Designing a minibinder against a CYTH domain-containing protein

The target is a CYTH domain-containing protein from the Rhizobium/Agrobacterium group.

Target sequence: MAKEIERKFKVSGEAWRDEVLHSYLIEQAYLVAERERSVRVRIRTLLTDDGSAEPECFLTMKFGATAISTDEYEYRIPFEDARSLVAHAGDLTLTKVRHLVEFDGRTWEVDEFRGRHGGLVVAEIESDDAESINNFPAWVGTEVTYDSYFKNASLVLPK

Starting binder sequence: MKIELELPSGNSADLLLILAKIMSGKGKNPKERAKEFVKRASKKFPDYDITLDENNVLRIKPKKQ

Here is the predicted structure of the unmutated complex.
Amino acid sequence: MAKEIERKFKVSGEAWRDEVLHSYLIEQAYLVAERERSVRVRIRTLLTDDGSAEPECFLTMKFGATAISTDEYEYRIPFEDARSLVAHAGDLTLTKVRHLVEFDGRTWEVDEFRGRHGGLVVAEIESDDAESINNFPAWVGTEVTYDSYFKNASLVLPK
Amino acid sequence: MKIELELPSGNSADLLLILAKIMSGKGKNPKERAKEFVKRASKKFPDYDITLDENNVLRIKPKKQ
């Protein structure tokens, strides 16, 4: 069982943009989007200068009672299946660009949301121990790990 | 419990929808939901081998031709 802890933060300013290593277009669609369980399809495409990257597609099922302790089952699926599943999600979709930014030997994931959540930027970092991250980039703001609003499953729900 | 998937190129969406619906269901423990999936999906998708073993591993694979 993985013991990784994911922490989420608001992002301030634009300085992180100069330090981006790679970016991915992420399109997500939810078949189940509930507080304690979700089933989603993710189509992830590495953004390259020539647009040649093939999409990678995943089916992810999450079950859990807490913001940071969730059982997760993730499986790669064929693109045609992912497209068919996305069609079943209706309006329960989100699109974001995920930027990988290296700081102090750790890789941060900075998510820029598109569409109806345009303007929202959230940084994420995984750690073996919640207390092991003591050196933060200047662009990392308020921690929102325990704010359910910032869960992807919550972001796809109508307000 | 663990799920192992081996899917052919692009013809498994209906099976995956049923898997998602049954495994995210209410009222039963995950092992009973997996047993229900094996029973129903094996009948509906005869081109797949669908099993749940003694270690609670649900396996979904296309039948070899």
């Amino acid at each position: 069982m993985a013991k990784e802890i994911e922490r989420k933060f608001k992002v301030s300013g634009e300085a992180w943009r100069d330090e981006v290593l790679h970016s991915y277009l992420i399109e997500q669609a939810y078949l189940v989007a509930e507080r304690e369980r979700s089933v989603r399809v993710r189509i992830r495409t590495l953004l390259t200068d020539d647009g040649s990257a093939e999409p990678e597609c995943f089916l992810t099922m999450k079950f859990g009672a807490t913001a940071i302790s969730t059982d997760e089952y993730e499986y790669r699926i064929p693109f045609e299946d992912a497209r068919s599943l996305v069609a079943h999600a209706g309006d329960l979709t989100l699109t974001k660009v995920r930027h990988l930014v290296e700081f102090d030997g750790r890789t941060w994931e900075v998510d820029e949301f598109r569409g109806r959540h345009g303007g929202l930027v959230v940084a994420e970092i995984e750690s073996d121990d919640a207390e092991s991250i003591n050196n933060f980039p200047a662009w990392v703001g308020t921690e929102v790990t325990y704010d359910s609003y910032f869960k992807n499953a919550s972001l796809v729900l109508p307000k | 419990m663990k799920i192992e998937l081996e899917l052919p190129s692009g013809n498994s969406a209906d099976l995956l929808l049923i898997l998602a619906k049954i495994m995210s269901g209410k009222g039963k423990n995950p092992k009973e939901r997996a047993k229900e999936f094996v029973k129903r999906a094996s009948k509906k998708f005869p081109d797949y081998d669908i099993t749940l073993d003694e270690n609670n591993v649900l396996r979904i694979k296309p039948k070899k031709q």

All structures and binding effects described here were computed, and none was measured in a laboratory.

Trial 1. Where L15→F was made in the starting design, predicted affinity slipped. Binder L15, in the first helix, had no persistent contact with the target, yet the variant could not be placed reliably. The contacts don't explain this, though the larger ring may have fitted poorly within the binder itself. Leucine stayed.

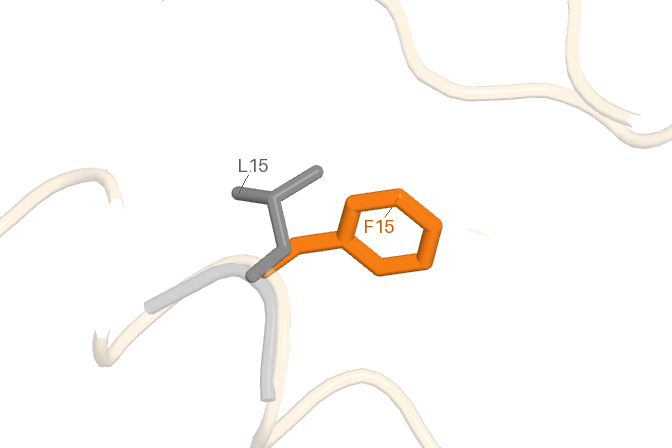
L15→F, with no target residue near enough to draw; in the close-ups, old side chains are gray, new ones orange and target residues blue. Throughout, dashed lines are the polar contacts of just the one model drawn; the text goes by what most predictions agree on, which may be fewer bonds.

Trial 2. With S12→N + A20→S + S24→A put into the first helix, computed affinity rose. Binder N12 kept the backbone hydrogen bond to target D81 and added a side-chain bond and close contact with it. S20 rested against target V39, as the alanine had. A24 kept the backbone bond to target R37 and settled against V32 and F63, greasy neighbours that plausibly suit a methyl better than a hydroxyl. Binder M1 also gained a backbone bond to target Y73. No substitution could be credited alone, and all three entered the working design.

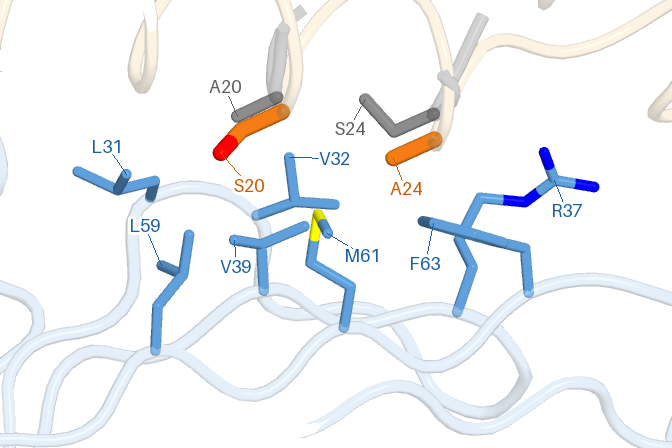
S24→A and A20→S, with target L31, V32, R37, V39, L59, M61 and F63.

Trial 3. For the P30→M variant, binding was expected to be stronger than the working design's. The proline, in the binder's second helix, had only grazed target D71, whereas methionine reached the ring of target F63. A long, flexible, nonpolar side chain suits an aromatic surface, and this probably outweighed the loss of contact between binder L16 and target D81. M30 was carried forward.

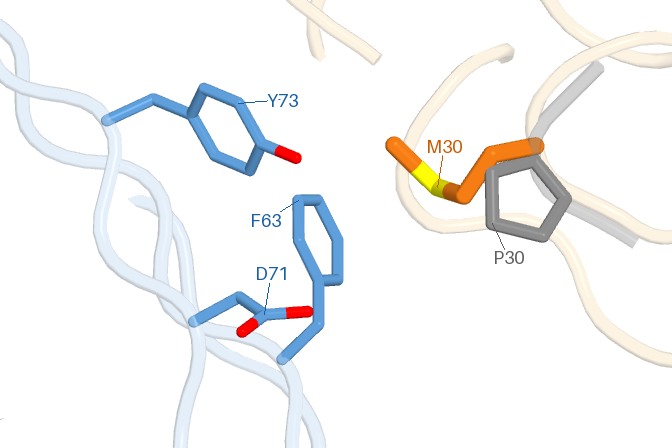
P30→M, with target F63, D71 and Y73.

Trial 4. G10→S + N11→G likely left the binder neither tighter nor looser. In the loop before the first helix, S10 remained marginal to the interface, and G11 lost the backbone bond that asparagine had made to target D81. Binder N12 lost its side-chain hold on D81, and L7 left target I77. In exchange, binder A13 and L16 closed on D81, and L16 also met I77, so the changes may have cancelled out. Neither substitution was taken up here.

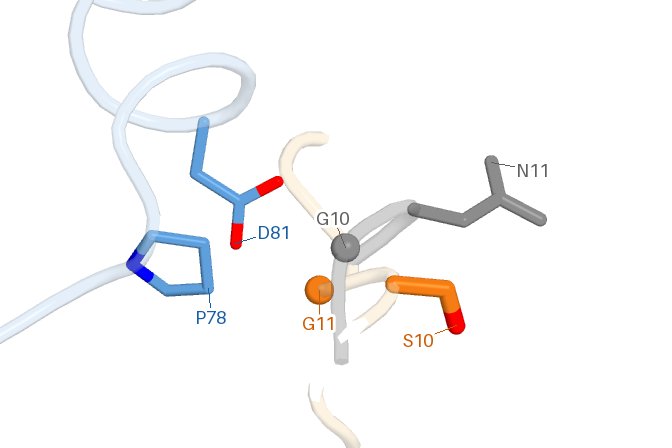
N11→G and G10→S beside target P78 and D81, with the old binder laid onto the new pose.

Trial 5. The predicted outcome for L7→D + K26→A, against the working design, was a large loss. Binder L7 had lain against target I77 and P78, while K26 had only skirted target E34 and R37. The variant had no dependable placement, so its contacts could not be read. A carboxylate on that nonpolar patch, near target D81, seems the likelier culprit, but the two effects were not separated. Both were dropped.

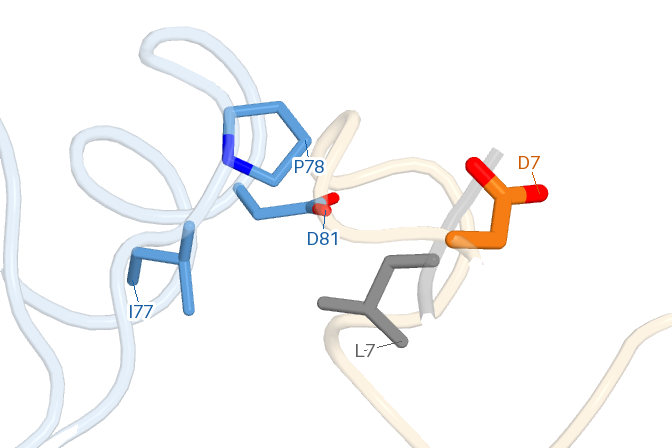
L7→D near target I77, P78 and D81, with the variant laid onto the earlier design's pose.

Trial 6. Under L7→K, the modelled interface became far weaker. Again no reliable binding mode emerged, and this time position 7 alone was responsible. A positive charge fared as badly as the variant with a negative one, despite the target acids nearby, which suggests that target I77 and P78 need a hydrophobic partner. L7 was retained.

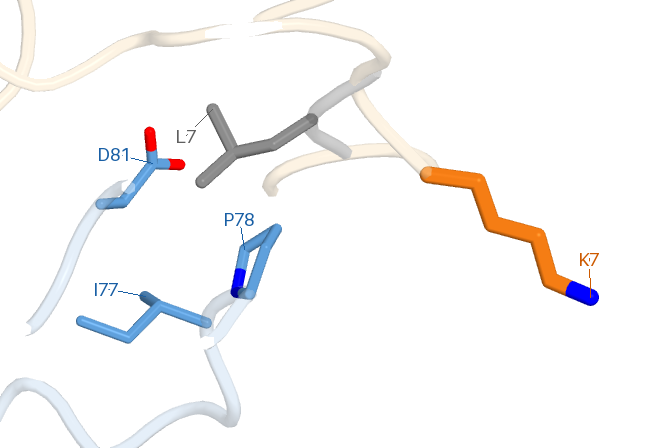
L7→K, with target I77, P78 and D81.

Trial 7. Where G10→S + I18→M was made, predicted affinity climbed. Binder S10 brushed target P78, E80 and D81 much as glycine had, and position 18 made no lasting target contact with either side chain. Elsewhere, binder L16 gained contact with target I77. Around target R37, binder G25 lost a backbone bond, and the positive charge of binder R33 moved away while that of K26 came closer. These shifts don't clearly account for the gain or assign it to either substitution. Both joined the working design.

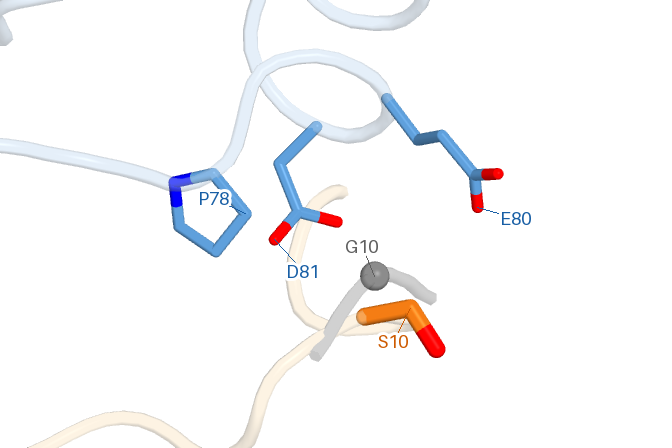
G10→S, with target P78, E80 and D81.

Trial 8. With K2→Y + N11→G + K26→H put into the binder, computed affinity fell. Position 2, in the first strand, stayed at the fringe of target Y73. H26 looked favorable locally, keeping contact with target R37, easing the like-charge pairing and hydrogen-bonding to target E34. But G11 again lacked the backbone bond to target D81, binder N12 lost its side-chain grip there, and A13 left target L85. Those losses may have outweighed the gains, which included A13 and L16 touching D81 and a restored bond from binder G25 to R37. The set was discarded.

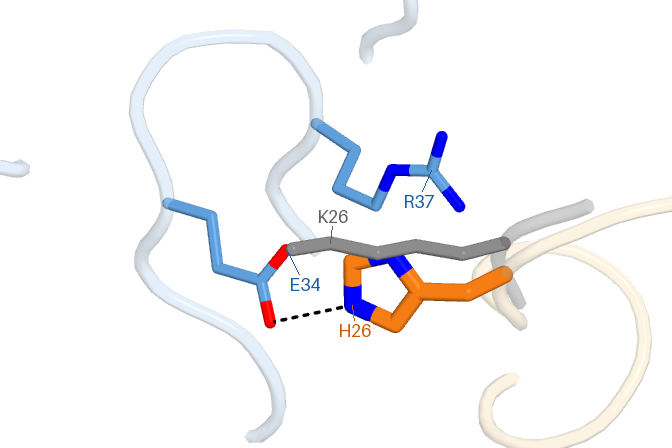
K26→H, with target E34 and R37.

Trial 9. For the L17→N + M23→Y + K26→Y variant, expected binding was far weaker than the working design's. Binder L17 had nestled against target L31 and H88, M23 against F63, and K26 against R37. The variant could not be positioned with any certainty. Asparagine may have been too short and polar to replace the leucine, or the tyrosines too bulky, but the trial could not distinguish these causes. None was kept.

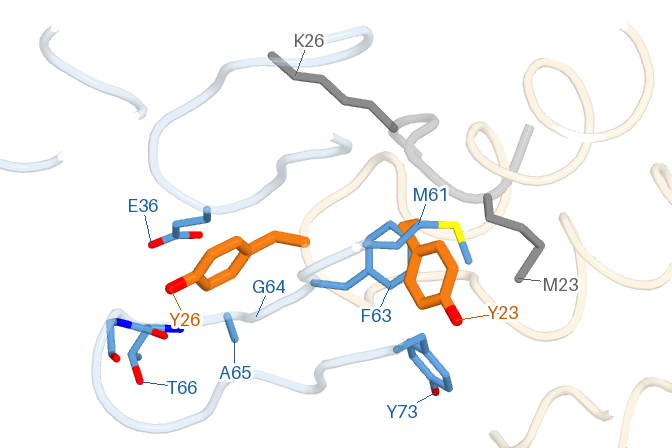
K26→Y and M23→Y near target E36, M61, F63 and Y73, with the variant laid onto the earlier design's pose.

Trial 10. N11→G + I60→V likely made a looser binder than the working design. Position 60, in the third strand, had no regular target contact before or after. As in trial 8, G11 lost its bond to target D81, binder N12 lost its side-chain bond, and A13 left target L85, while A13 and L16 moved against D81. Binder R33 also approached the like charge of target R37. Every variant with G11 disturbed the D81 bonds, suggesting that asparagine helps shape this loop, although the glycine was never tested alone and trial 4 came out even. The working design was unchanged.

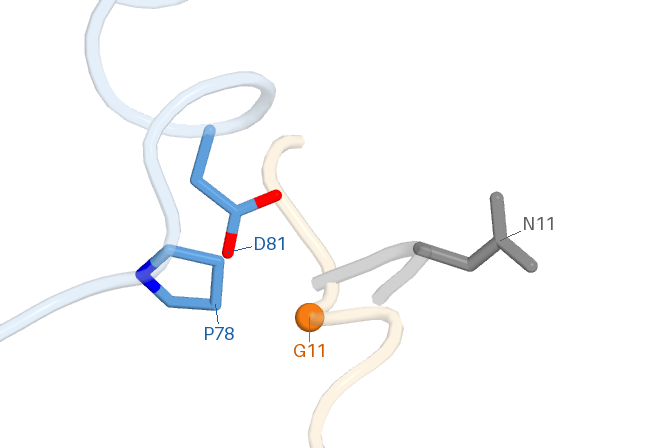
N11→G beside target P78 and D81, with the old binder laid onto the new pose.

Trial 11. The computed outcome for L19→Y + A24→Q was a large loss. Both first-helix positions actually made new contacts. Binder Y19 kept target M61 and added contact and a hydrogen bond with Y75, while Q24 kept its backbone bond to target R37 and traded V32 for R37, V39 and F63. However, binder M1 lost its bond to target Y73, and I3 lost its packing against Y73 and Y75. The larger side chains may have levered the binder's first strand away, and both were rejected.

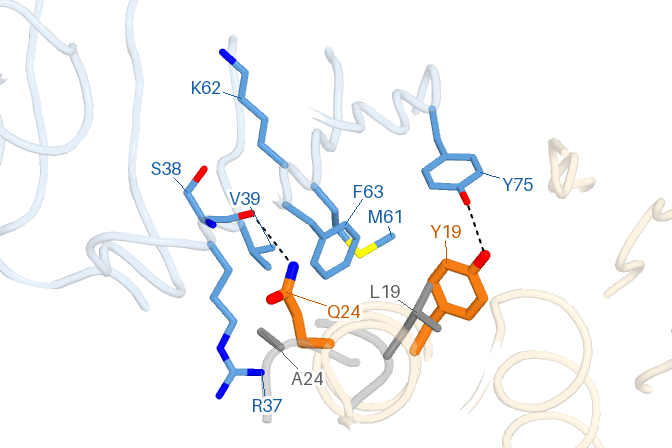
A24→Q and L19→Y, with target R37, V39, M61, F63 and Y75.

Trial 12. Under I50→V, the modelled interface became neither stronger nor weaker. This position in the binder's second strand did not engage the target with either residue, and removing a methyl group was apparently tolerated. The working design kept I50.

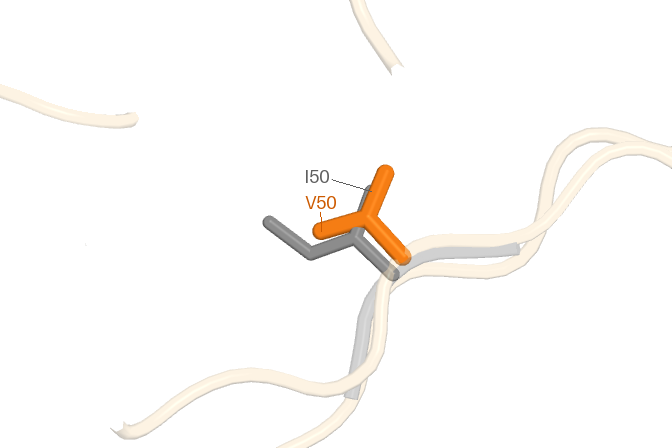
I50→V, with no target residue near enough to draw.

Trial 13. Where M1→Y + A13→S was made, predicted affinity dropped sharply. Binder Y1 preserved the backbone bond to target Y73. S13 kept its backbone bond to target D81 and its contact with L85, and pressed closer to D81. Binder L16 gained target L59 and S20 gained L31, while M30 lost Y73. A hydroxyl beside L85 might be unwelcome, but the contacts don't explain so large a fall. Neither substitution was adopted.

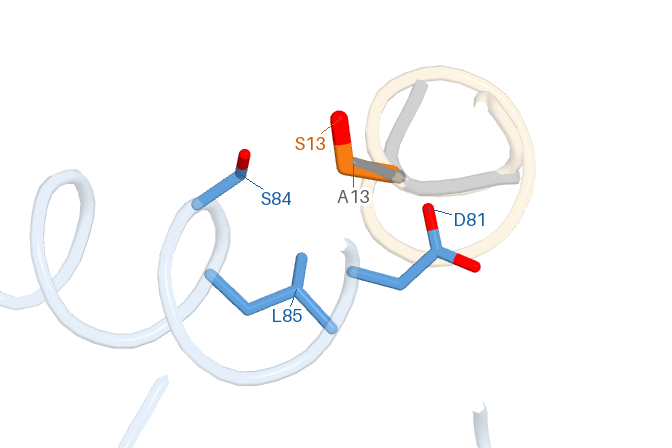
A13→S, with target D81, S84 and L85.

Trial 14. With I3→R + S10→R put into the binder, computed affinity fell steeply. Binder I3 had lain across target Y73 and Y75 and made a backbone bond to Y75. R3 still touched Y75 but lost Y73, and its backbone paired with target E74 instead. R10 reached target E80, without a salt bridge. Despite some new contacts elsewhere, binder M1 lost its bond to Y73, A13 left target L85, and S20 left V39. The binder seems to have shifted, perhaps because arginine covers the tyrosines less well than isoleucine. Both were set aside.

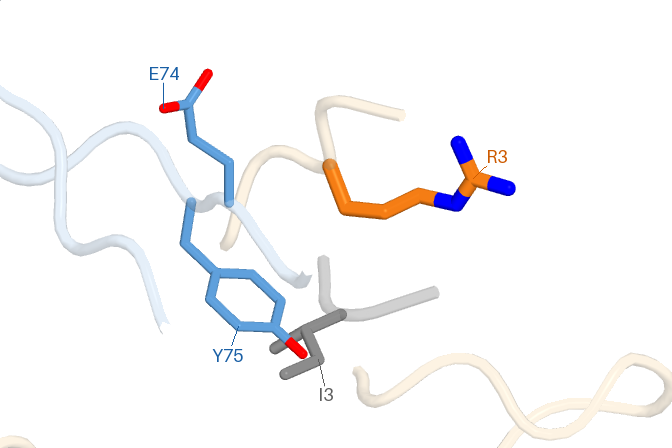
I3→R beside target E74 and Y75, with the old binder laid onto the new pose.

Trial 15. For the S9→E + G25→E + N56→E variant, expected binding was on par with the working design's. Binder loop positions 9 and 25 still only skimmed target P78 and R37, respectively, and position 56 in the third strand stayed clear of the interface. E25 formed no salt bridge with R37, while binder R33 drew nearer that like charge. The acids were probably too exposed to matter, and were not carried forward.

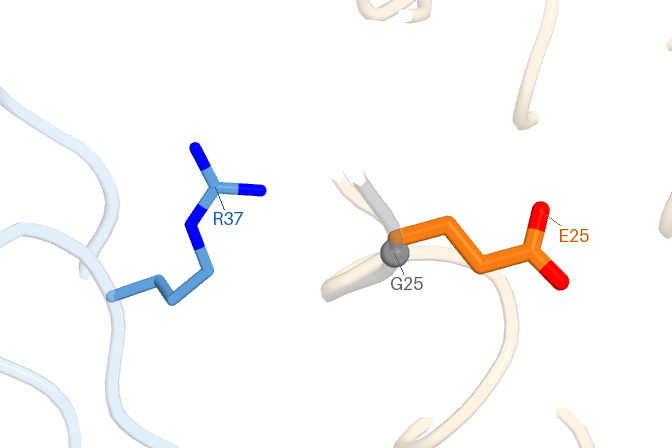
G25→E, with target R37.

Trial 16. L5→W + L7→V + K21→D likely made the binder far looser than the working design. Binder L5 had rested on target Y75 and L7 on I77, while K21 had hydrogen-bonded to the backbone of target L31. No trustworthy complex emerged for the variant. Tryptophan may have crowded the site, valine may have fallen short, and aspartate cannot donate a hydrogen bond as lysine does, but their shares are unknown. All three were dropped.

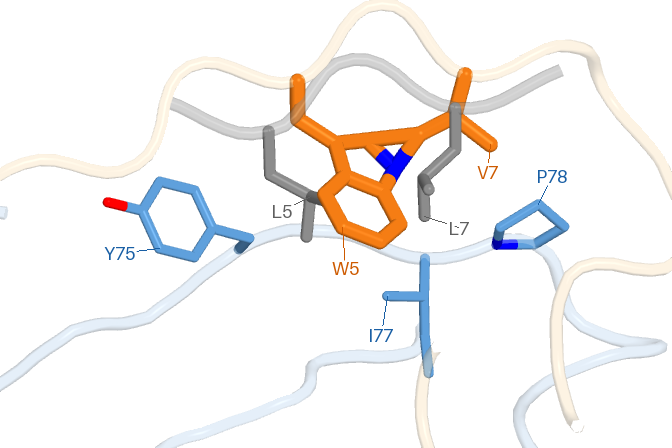
L5→W and L7→V, with target Y75, I77 and P78.

The best design overall came from trial 7 and carried G10→S + S12→N + I18→M + A20→S + S24→A + P30→M. It was predicted to bind far better than the start, with a confidently modelled interface.

Final binder sequence: MKIELELPSSNNADLLLMLSKIMAGKGKNMKERAKEFVKRASKKFPDYDITLDENNVLRIKPKKQ

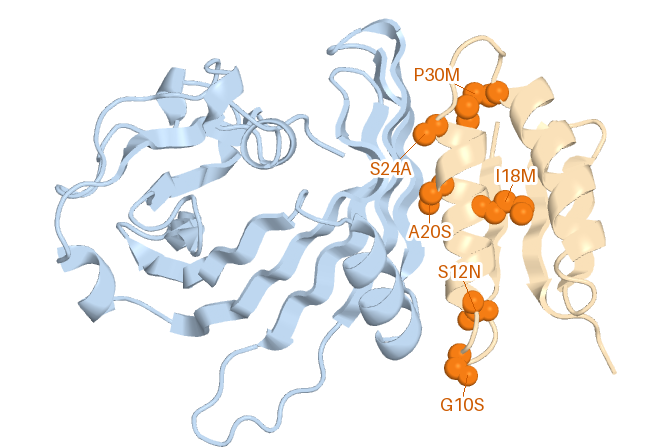
The whole final complex, with the target pale blue, the binder pale orange and side chains that differ from the start as orange spheres.

For this target, the predictions favor a largely hydrophobic face held in place by hydrogen bonds. Binder I3, L5 and L7 covered target Y73, Y75 and I77, with the leucine at 7 the best-supported requirement. Along the first helix, aliphatic L16, L17, L19 and M23 met target I77, L85, L31, H88, M61 and F63, while small residues at 13, 20 and 24 fitted against L85, V39 and V32. A flexible nonpolar side chain at binder position 30, reaching target F63 and Y73, was the one gain traced to a single substitution.

On the polar side, the predictions favor keeping binder residues 11 to 13 bonded to target D81, with asparagines at 11 and 12. The best design also kept backbone bonds from binder M1, I3 and A24 to target Y73, Y75 and R37, and the bond from K21 to the backbone of target L31. They argue against charge at binder position 7 and phenylalanine at 15. More tentatively, since these changes came in combinations, they disfavor glycine at 11, arginine at 3, polar replacements at 13 and 17, and extra bulk at 5, 19, 23 or 24. New contacts brought no predicted gain when they came at the cost of the first strand's hold on the target tyrosines or the hydrogen bonds to D81.